User: What chemical problem does a nanobody face on the bacterial cell shape determination protein CcmA?

The target sequence is: MTKPERDTAEGAISLIAPGMKIVGDCETDGTIRIEGRIEGTIRAGKSVVVGRSGEVIGDVFTQDAVISGRVSGNITAESRLELQATCDIQGELRSRRVQLDEGARFNGQVHMEEAGGSRVIKPALRPSETSAAASNPESPPAGG

The starting nanobody is: EVQLVESGGGLVQAGGSLRLSCVASGIDIEDNVMAWYRQPPGNERDWVATIYGEIKTYADSVKGRFTVSRDNAKNTLYLQMNSLEPEDTATYYCWDRDNDIWGQGTLVTVSS

Here is the predicted structure of the unmutated complex.
Amino acid sequence: MTKPERDTAEGAISLIAPGMKIVGDCETDGTIRIEGRIEGTIRAGKSVVVGRSGEVIGDVFTQDAVISGRVSGNITAESRLELQATCDIQGELRSRRVQLDEGARFNGQVHMEEAGGSRVIKPALRPSETSAAASNPESPPAGG
Amino acid sequence: EVQLVESGGGLVQAGGSLRLSCVASGIDIEDNVMAWYRQPPGNERDWVATIYGEIKTYADSVKGRFTVSRDNAKNTLYLQMNSLEPEDTATYYCWDRDNDIWGQGTLVTVSS
């Protein structure tokens, strides 16, 4: 017995394939899976999945989010936010629950909503002490 | 050769304003994802703002006080910082995400 409304228009799944680039805002009542690039605000009524090849430049608003790719902007996942090992996020996160897998890279702050107000959690939740070694601080990596 | 050079940092009293500049040479930044980061003393580097085309996003701690902008004719990225607080004290860096190039940074000190 299926429980979800995913078989209706509200349960629809949109896929942004690798190599696709969307400039503009995306809105769905259902779920969007992103393996390409979106430049703009994403609003999904159910969930947003950013795959390992996926890239978002802009803000994300949804109930649940699973991030394996790159996001530059703020993520608001009202219910749950899962940061998987390959994610690379520059921005701030807002969710009632945050799950952080080993290897996840995140530079920003986490705001977990509670009755009576928000709490700010410092970047110590990041497993990314290795990102301090990601650039040689002297020599900018000259493009070539 | 590609480089990003920040300027405009300095000492300012709380409540004051500064405008940072990041001049790019060797690349055209118009079509790139550009960002500002800051590294407070003794802490890791934090994201501040991103700009791409007309898309601008900000960390919650600076929203409403900082504005990122770009002048494509001058190939220059800006960060206007208003209502500065001591917690804004940091070295500020610009970053070209698409080329993975950082500037040297410019120090901002906000005193009480």

Expert: The site consists mostly of strands, where acidic and basic side chains lie among glycines and polar groups, with little exposed hydrocarbon. A binder has to repay the cost of stripping water from that mixed surface. All structures here are computed, and each binding change reflects a model's assessment of the interface rather than a measurement. Numbering runs sequentially along each chain, not by an antibody scheme.

User: Consider R97K with D98N in the binder's CDR3. Does the pair raise, lower, or preserve predicted binding?

Expert: The starting design has no reliable placement on the target, so neither old residue has assignable contacts. The pair lowers predicted binding. The variant cannot be placed reliably either, leaving the loss unexplained.

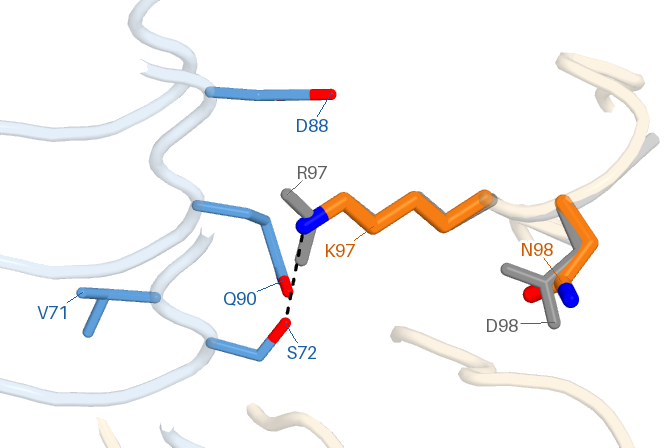
R97K and D98N near target S72, D88 and Q90, with the old binder laid onto the new pose, old side chains gray, new ones orange and target residues blue. These views use one predicted model apiece and draw its polar contacts as dashes; a bond that most other predictions lack is treated as absent in the text.

User: Up, down, or flat: predicted binding after I55V in CDR2, where the isoleucine's contacts are likewise unknown?

Expert: Up. The binder now settles into a defined pose, with V55 against target E39 and I57. Valine keeps isoleucine's branching but is one carbon smaller, which may fit this patch more easily. This variant becomes the best design so far.

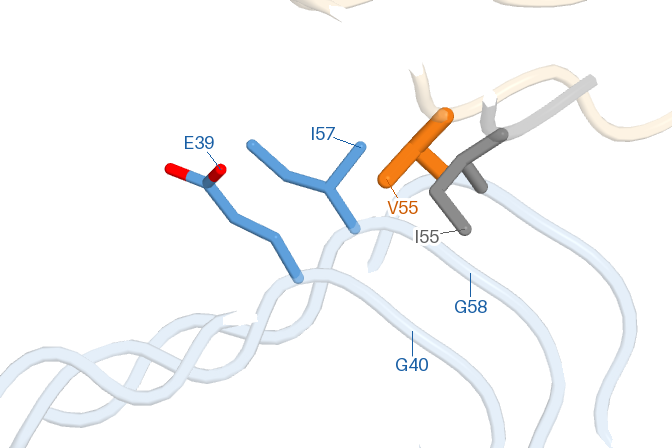
I55V beside target E39, G40, I57 and G58.

User: Is predicted binding worse or better with V55I and R97K together?

Expert: V55 rests on target E39 and I57. Binder R97 forms a salt bridge with target E55, hydrogen bonds to S72 and lies against R70 despite their shared positive charge. The prediction is far worse, with no trustworthy pose. Undoing the helpful valine probably contributes, and lysine lacks arginine's flat hydrogen-bonding group, but their shares are uncertain.

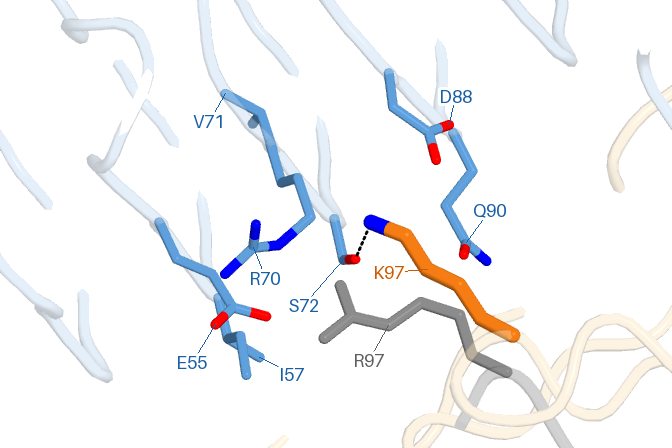
R97K with target residues including E55, R70 and S72.

User: Does V33I in CDR1 weaken or strengthen modelled binding?

Expert: V33 touches target I57. The mutation greatly weakens modelled binding, and the pose becomes uncertain. Since only one carbon is added, space here seems tight.

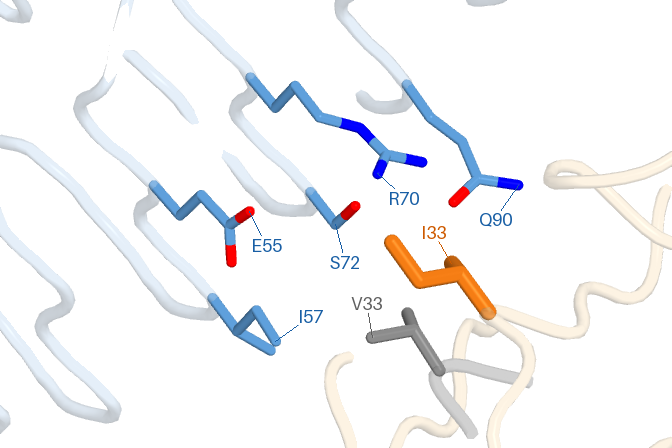
V33I near target E55, I57 and S72.

User: Would a variant with V55F and I101E be expected to bind better or worse than the best design so far?

Expert: V55 sits against target E39 and I57, while I101 in CDR3 makes no consistent contact. Expected binding is far worse, and no dependable pose remains. A phenyl ring may be too bulky at position 55, though the new charge at 101 could also be responsible.

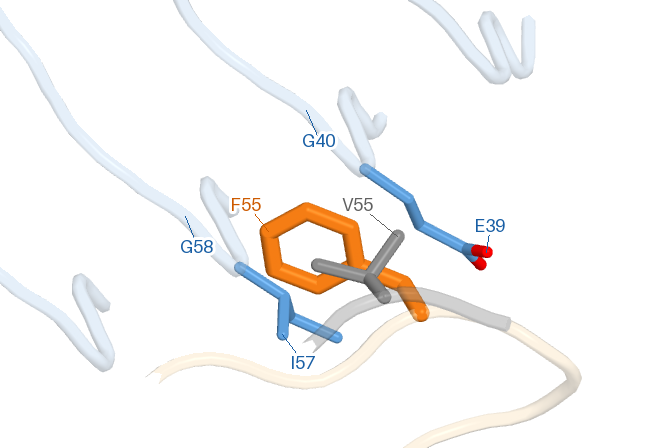
V55F beside target E39, G40, I57 and G58.

User: Consider R97Y alone. Does it raise, lower, or preserve predicted binding?

Expert: The arginine engages target E55, R70 and S72. Replacing it lowers predicted binding sharply and leaves the placement unresolved. Tyrosine offers a flat face and a hydroxyl but cannot form a salt bridge, which suggests that the pairing with E55 matters.

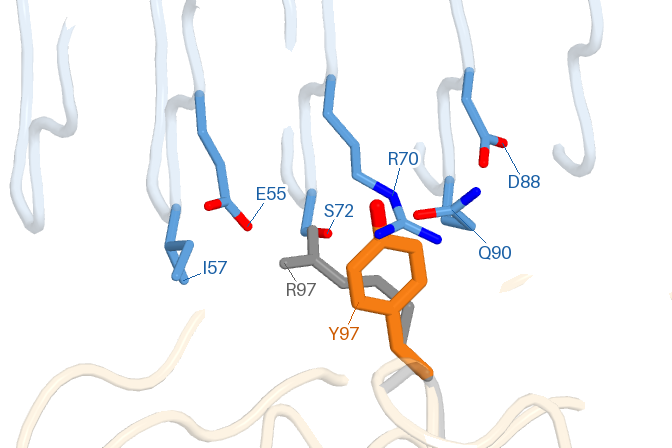
R97Y laid onto the earlier design's pose, near target E55, R70 and S72.

User: Up, down, or flat: computed binding after I101V?

Expert: I101 has no lasting contact with the target. Computed binding goes up. V101 has none either, but the pose shifts, so the effect may be indirect, perhaps through the shape of CDR3. The best design so far now carries I55V and I101V.

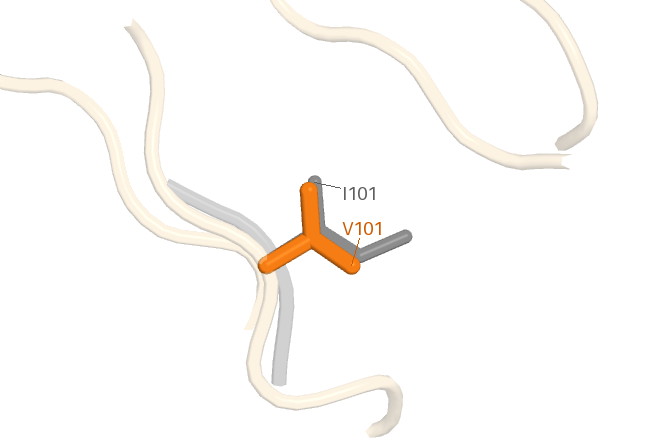
I101V with the old binder laid onto the new pose and no target residue close enough to draw.

User: Is predicted binding worse or better with T57I and Y58L in CDR2?

Expert: Binder T57 hydrogen bonds to target D59 and N74 and touches G73, while Y58 makes a backbone hydrogen bond to N74. The prediction is worse. L58 keeps that backbone bond, and the new isoleucine lies against target I57 and G58. Binder D60 and S61 also gain backbone hydrogen bonds to target N74 and E92, respectively. These gains may not repay the loss of threonine's hydroxyl, although Y58L could share the blame.

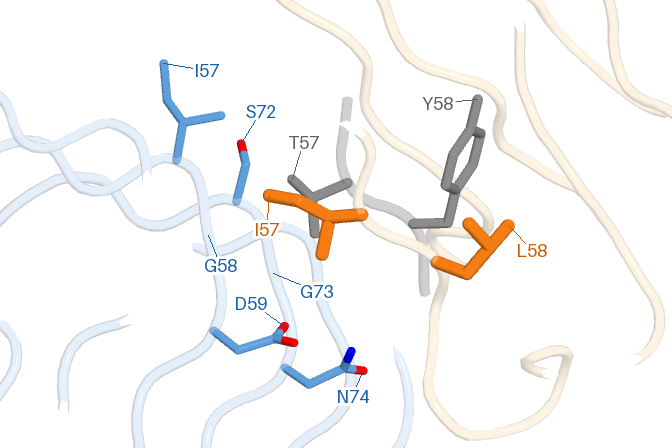
T57I and Y58L near target I57, G58, D59 and N74.

User: Does A59V with R97D weaken or strengthen modelled binding?

Expert: A59 in CDR2 touches target E92. R97 pairs with target E55 and lies against R70, with the positive R37 also close. Modelled binding weakens greatly, and no clear pose emerges. Aspartate might seem suited to those arginines, but it is short and could repel E55. The extra bulk at 59 is another possible cause.

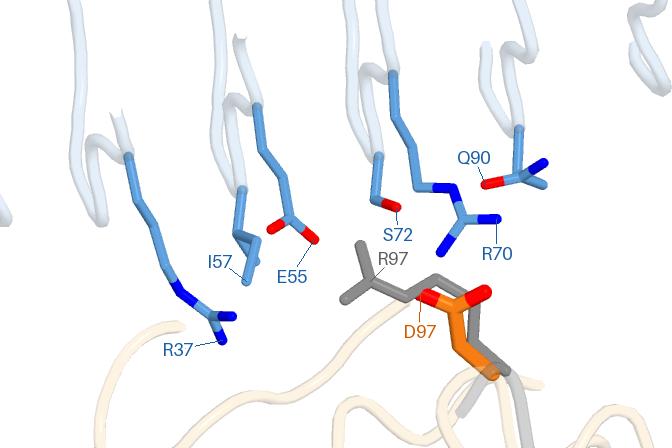
R97D laid onto the earlier design's pose, near target R37, E55 and R70.

User: Would a variant with T50S and Y58Q be expected to bind better or worse than the best design so far?

Expert: T50 in CDR2 only grazes target I57 and S72, and Y58 has its backbone bond to target N74. Expected binding is far worse, without a reliable pose. Those contacts do not readily explain so large a loss; either side chain might help support the binder's own structure.

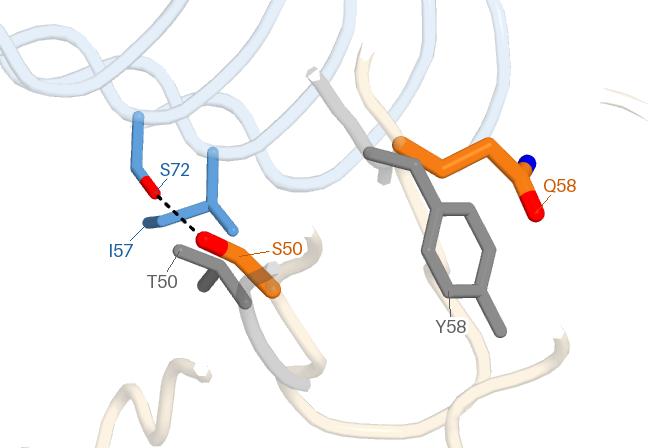
Y58Q and T50S with target I57 and S72.

User: Consider Y58H with D100N. Does the pair raise, lower, or preserve predicted binding?

Expert: Y58 has the backbone bond to target N74, while D100 in CDR3 has no regular partner. The pair raises predicted binding. In a shifted pose, H58 retains the bond, and N100 hydrogen bonds to the backbone of target S139 and rests on P141. A neutral amide may approach that stretch more easily than a carboxylate, but neither mutation is tested alone. Both are carried forward.

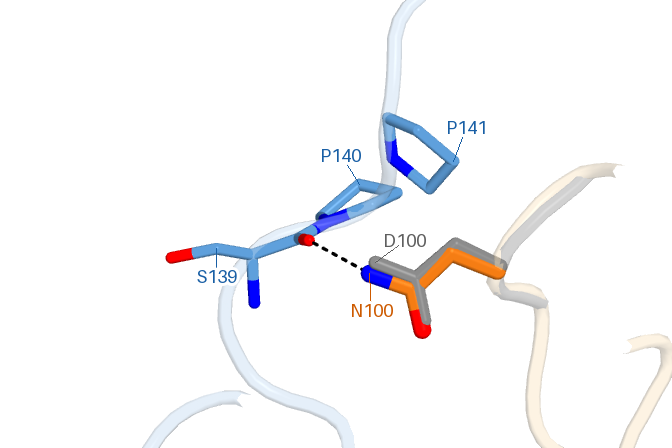
D100N near target S139, P140 and P141, with the old binder laid onto the new pose.

User: Up, down, or flat: computed binding after K56R and H58Y?

Expert: K56 in CDR2 makes no persistent contact, and H58 holds the backbone bond to target N74. Computed binding goes up. The pose shifts again, yet R56 finds no steady partner and Y58 makes the same bond, so these contacts do not explain the gain. This becomes the best design so far, with R56 added and tyrosine restored.

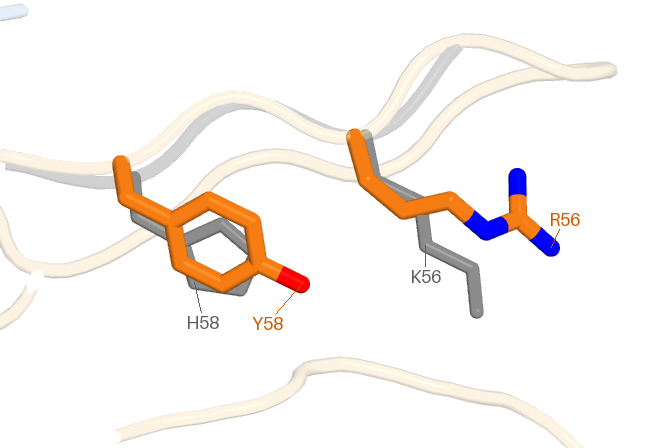
H58Y and K56R, with no target residue close enough to draw.

User: On this background, is predicted binding worse or better with V33I?

Expert: V33 now just brushes target I57 and S72. The prediction is far worse. I33 packs against target I57 and binder Y37 gains a hydrogen bond to Q90, but R97 trades its salt bridge with target E55 for one with D88. The larger side chain plausibly pushes the interface out of its preferred arrangement.

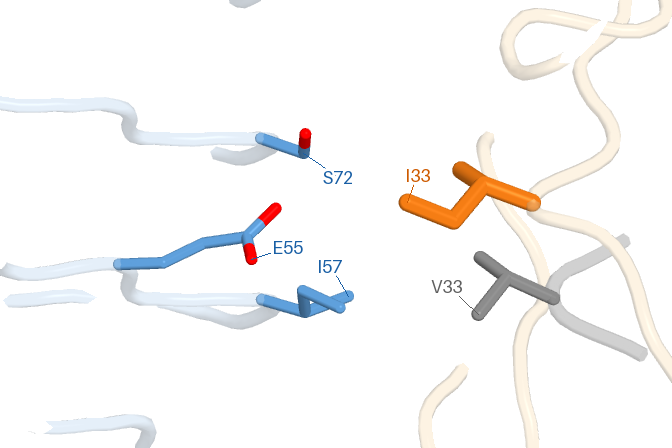
V33I with target E55, I57 and S72.

User: Does V55I with W95N weaken or strengthen modelled binding?

Expert: V55 contacts target E39 and I57, and W95 in CDR3 lies against target Q90. Modelled binding weakens. I55 keeps the same partners, but N95 hardly reaches Q90. As the pose shifts, binder Y37 gains contacts with Q90 and A59 with E92, while R97 loses its bridge to target E55. Losing tryptophan's broad ring and enlarging residue 55 could each contribute.

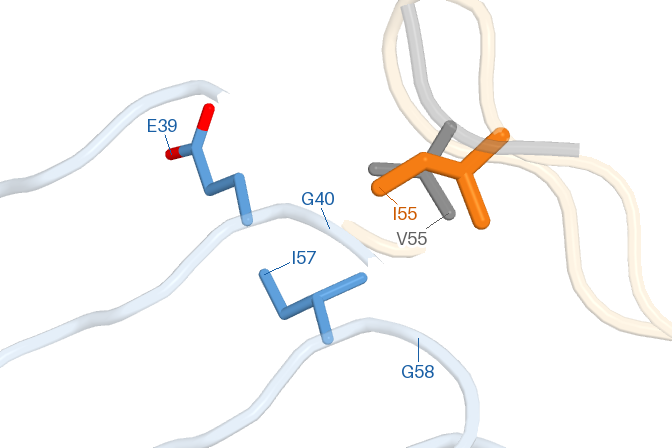
V55I beside target E39, G40, I57 and G58.

User: Would the I29V variant be expected to bind better or worse than the best design so far?

Expert: I29 in CDR1 has no stable contact with the target. Expected binding is about the same. V29 makes none either, which probably explains the tolerance, and the mutation is not kept.

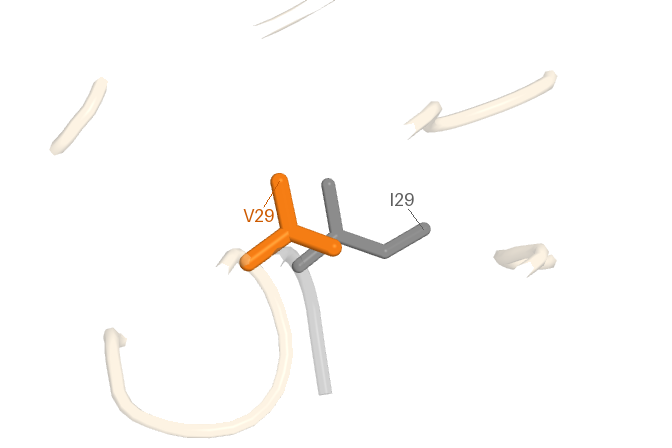
I29V, with no target residue close enough to draw.

User: Consider V33I with E54S. Does the pair raise, lower, or preserve predicted binding?

Expert: V33 lightly touches target I57 and S72, while E54 in CDR2 has no consistent partner. The pair lowers predicted binding steeply, and the binder has no settled placement. This fits the losses with V33I alone, though the effect of E54S itself is unknown.

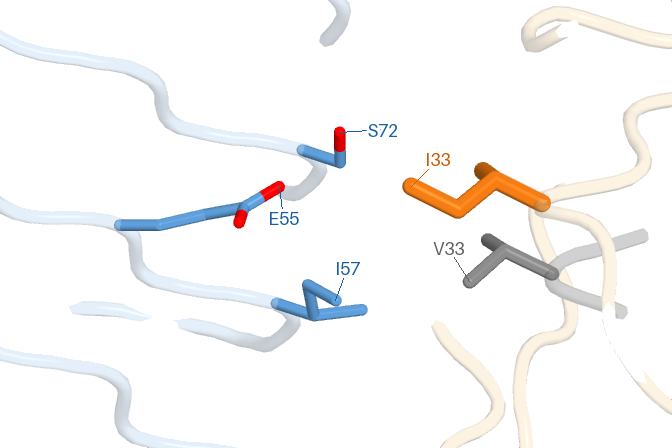
V33I beside target E55, I57 and S72.

User: Which design is best overall, and what does this target want from a binder?

Expert: The best carries I55V, K56R, D100N and I101V. Its predicted binding is far better than the start's, and its interface is modelled with confidence.

Its sequence is: EVQLVESGGGLVQAGGSLRLSCVASGIDIEDNVMAWYRQPPGNERDWVATIYGEVRTYADSVKGRFTVSRDNAKNTLYLQMNSLEPEDTATYYCWDRDNNVWGQGTLVTVSS

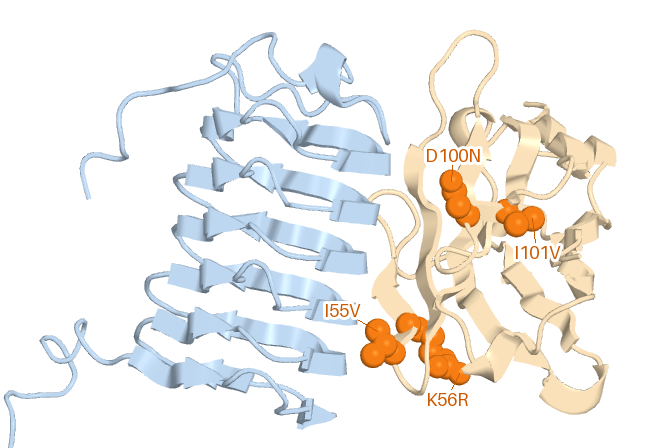
The whole final complex, with the target pale blue, the binder pale orange and side chains that differ from the start as orange spheres.

The predictions favor a compact valine at binder position 55, against target E39 and I57. Binder Y52 covers the same patch and hydrogen bonds to target R37. They also favor arginine at 97, reaching target E55 and S72 while lying against R70 and Q90, and probably threonine at 57, hydrogen bonding to target D59 and N74. Binder Y58 adds a backbone bond to N74, and W95 lays its ring against Q90.

The framework contributes too, although no mutation tests it. Binder W47 covers target G73, N74, G91 and E92, Y37 meets target N107, D46 touches target Q109, and D60 forms a salt bridge with target R94. Binder R56, N100 and V101 are worth keeping, though they have no steady contacts in the final complex.

The clearest things to avoid are isoleucine in place of valine at 33 or 55, and tyrosine at 97. Other replacements of R97, and those of T50, T57 and W95, are also disfavored, but only on evidence from paired mutations. Overall, the predictions favor small aliphatic side chains beside target I57, aromatic rings across the strands, and polar groups that reach their partners.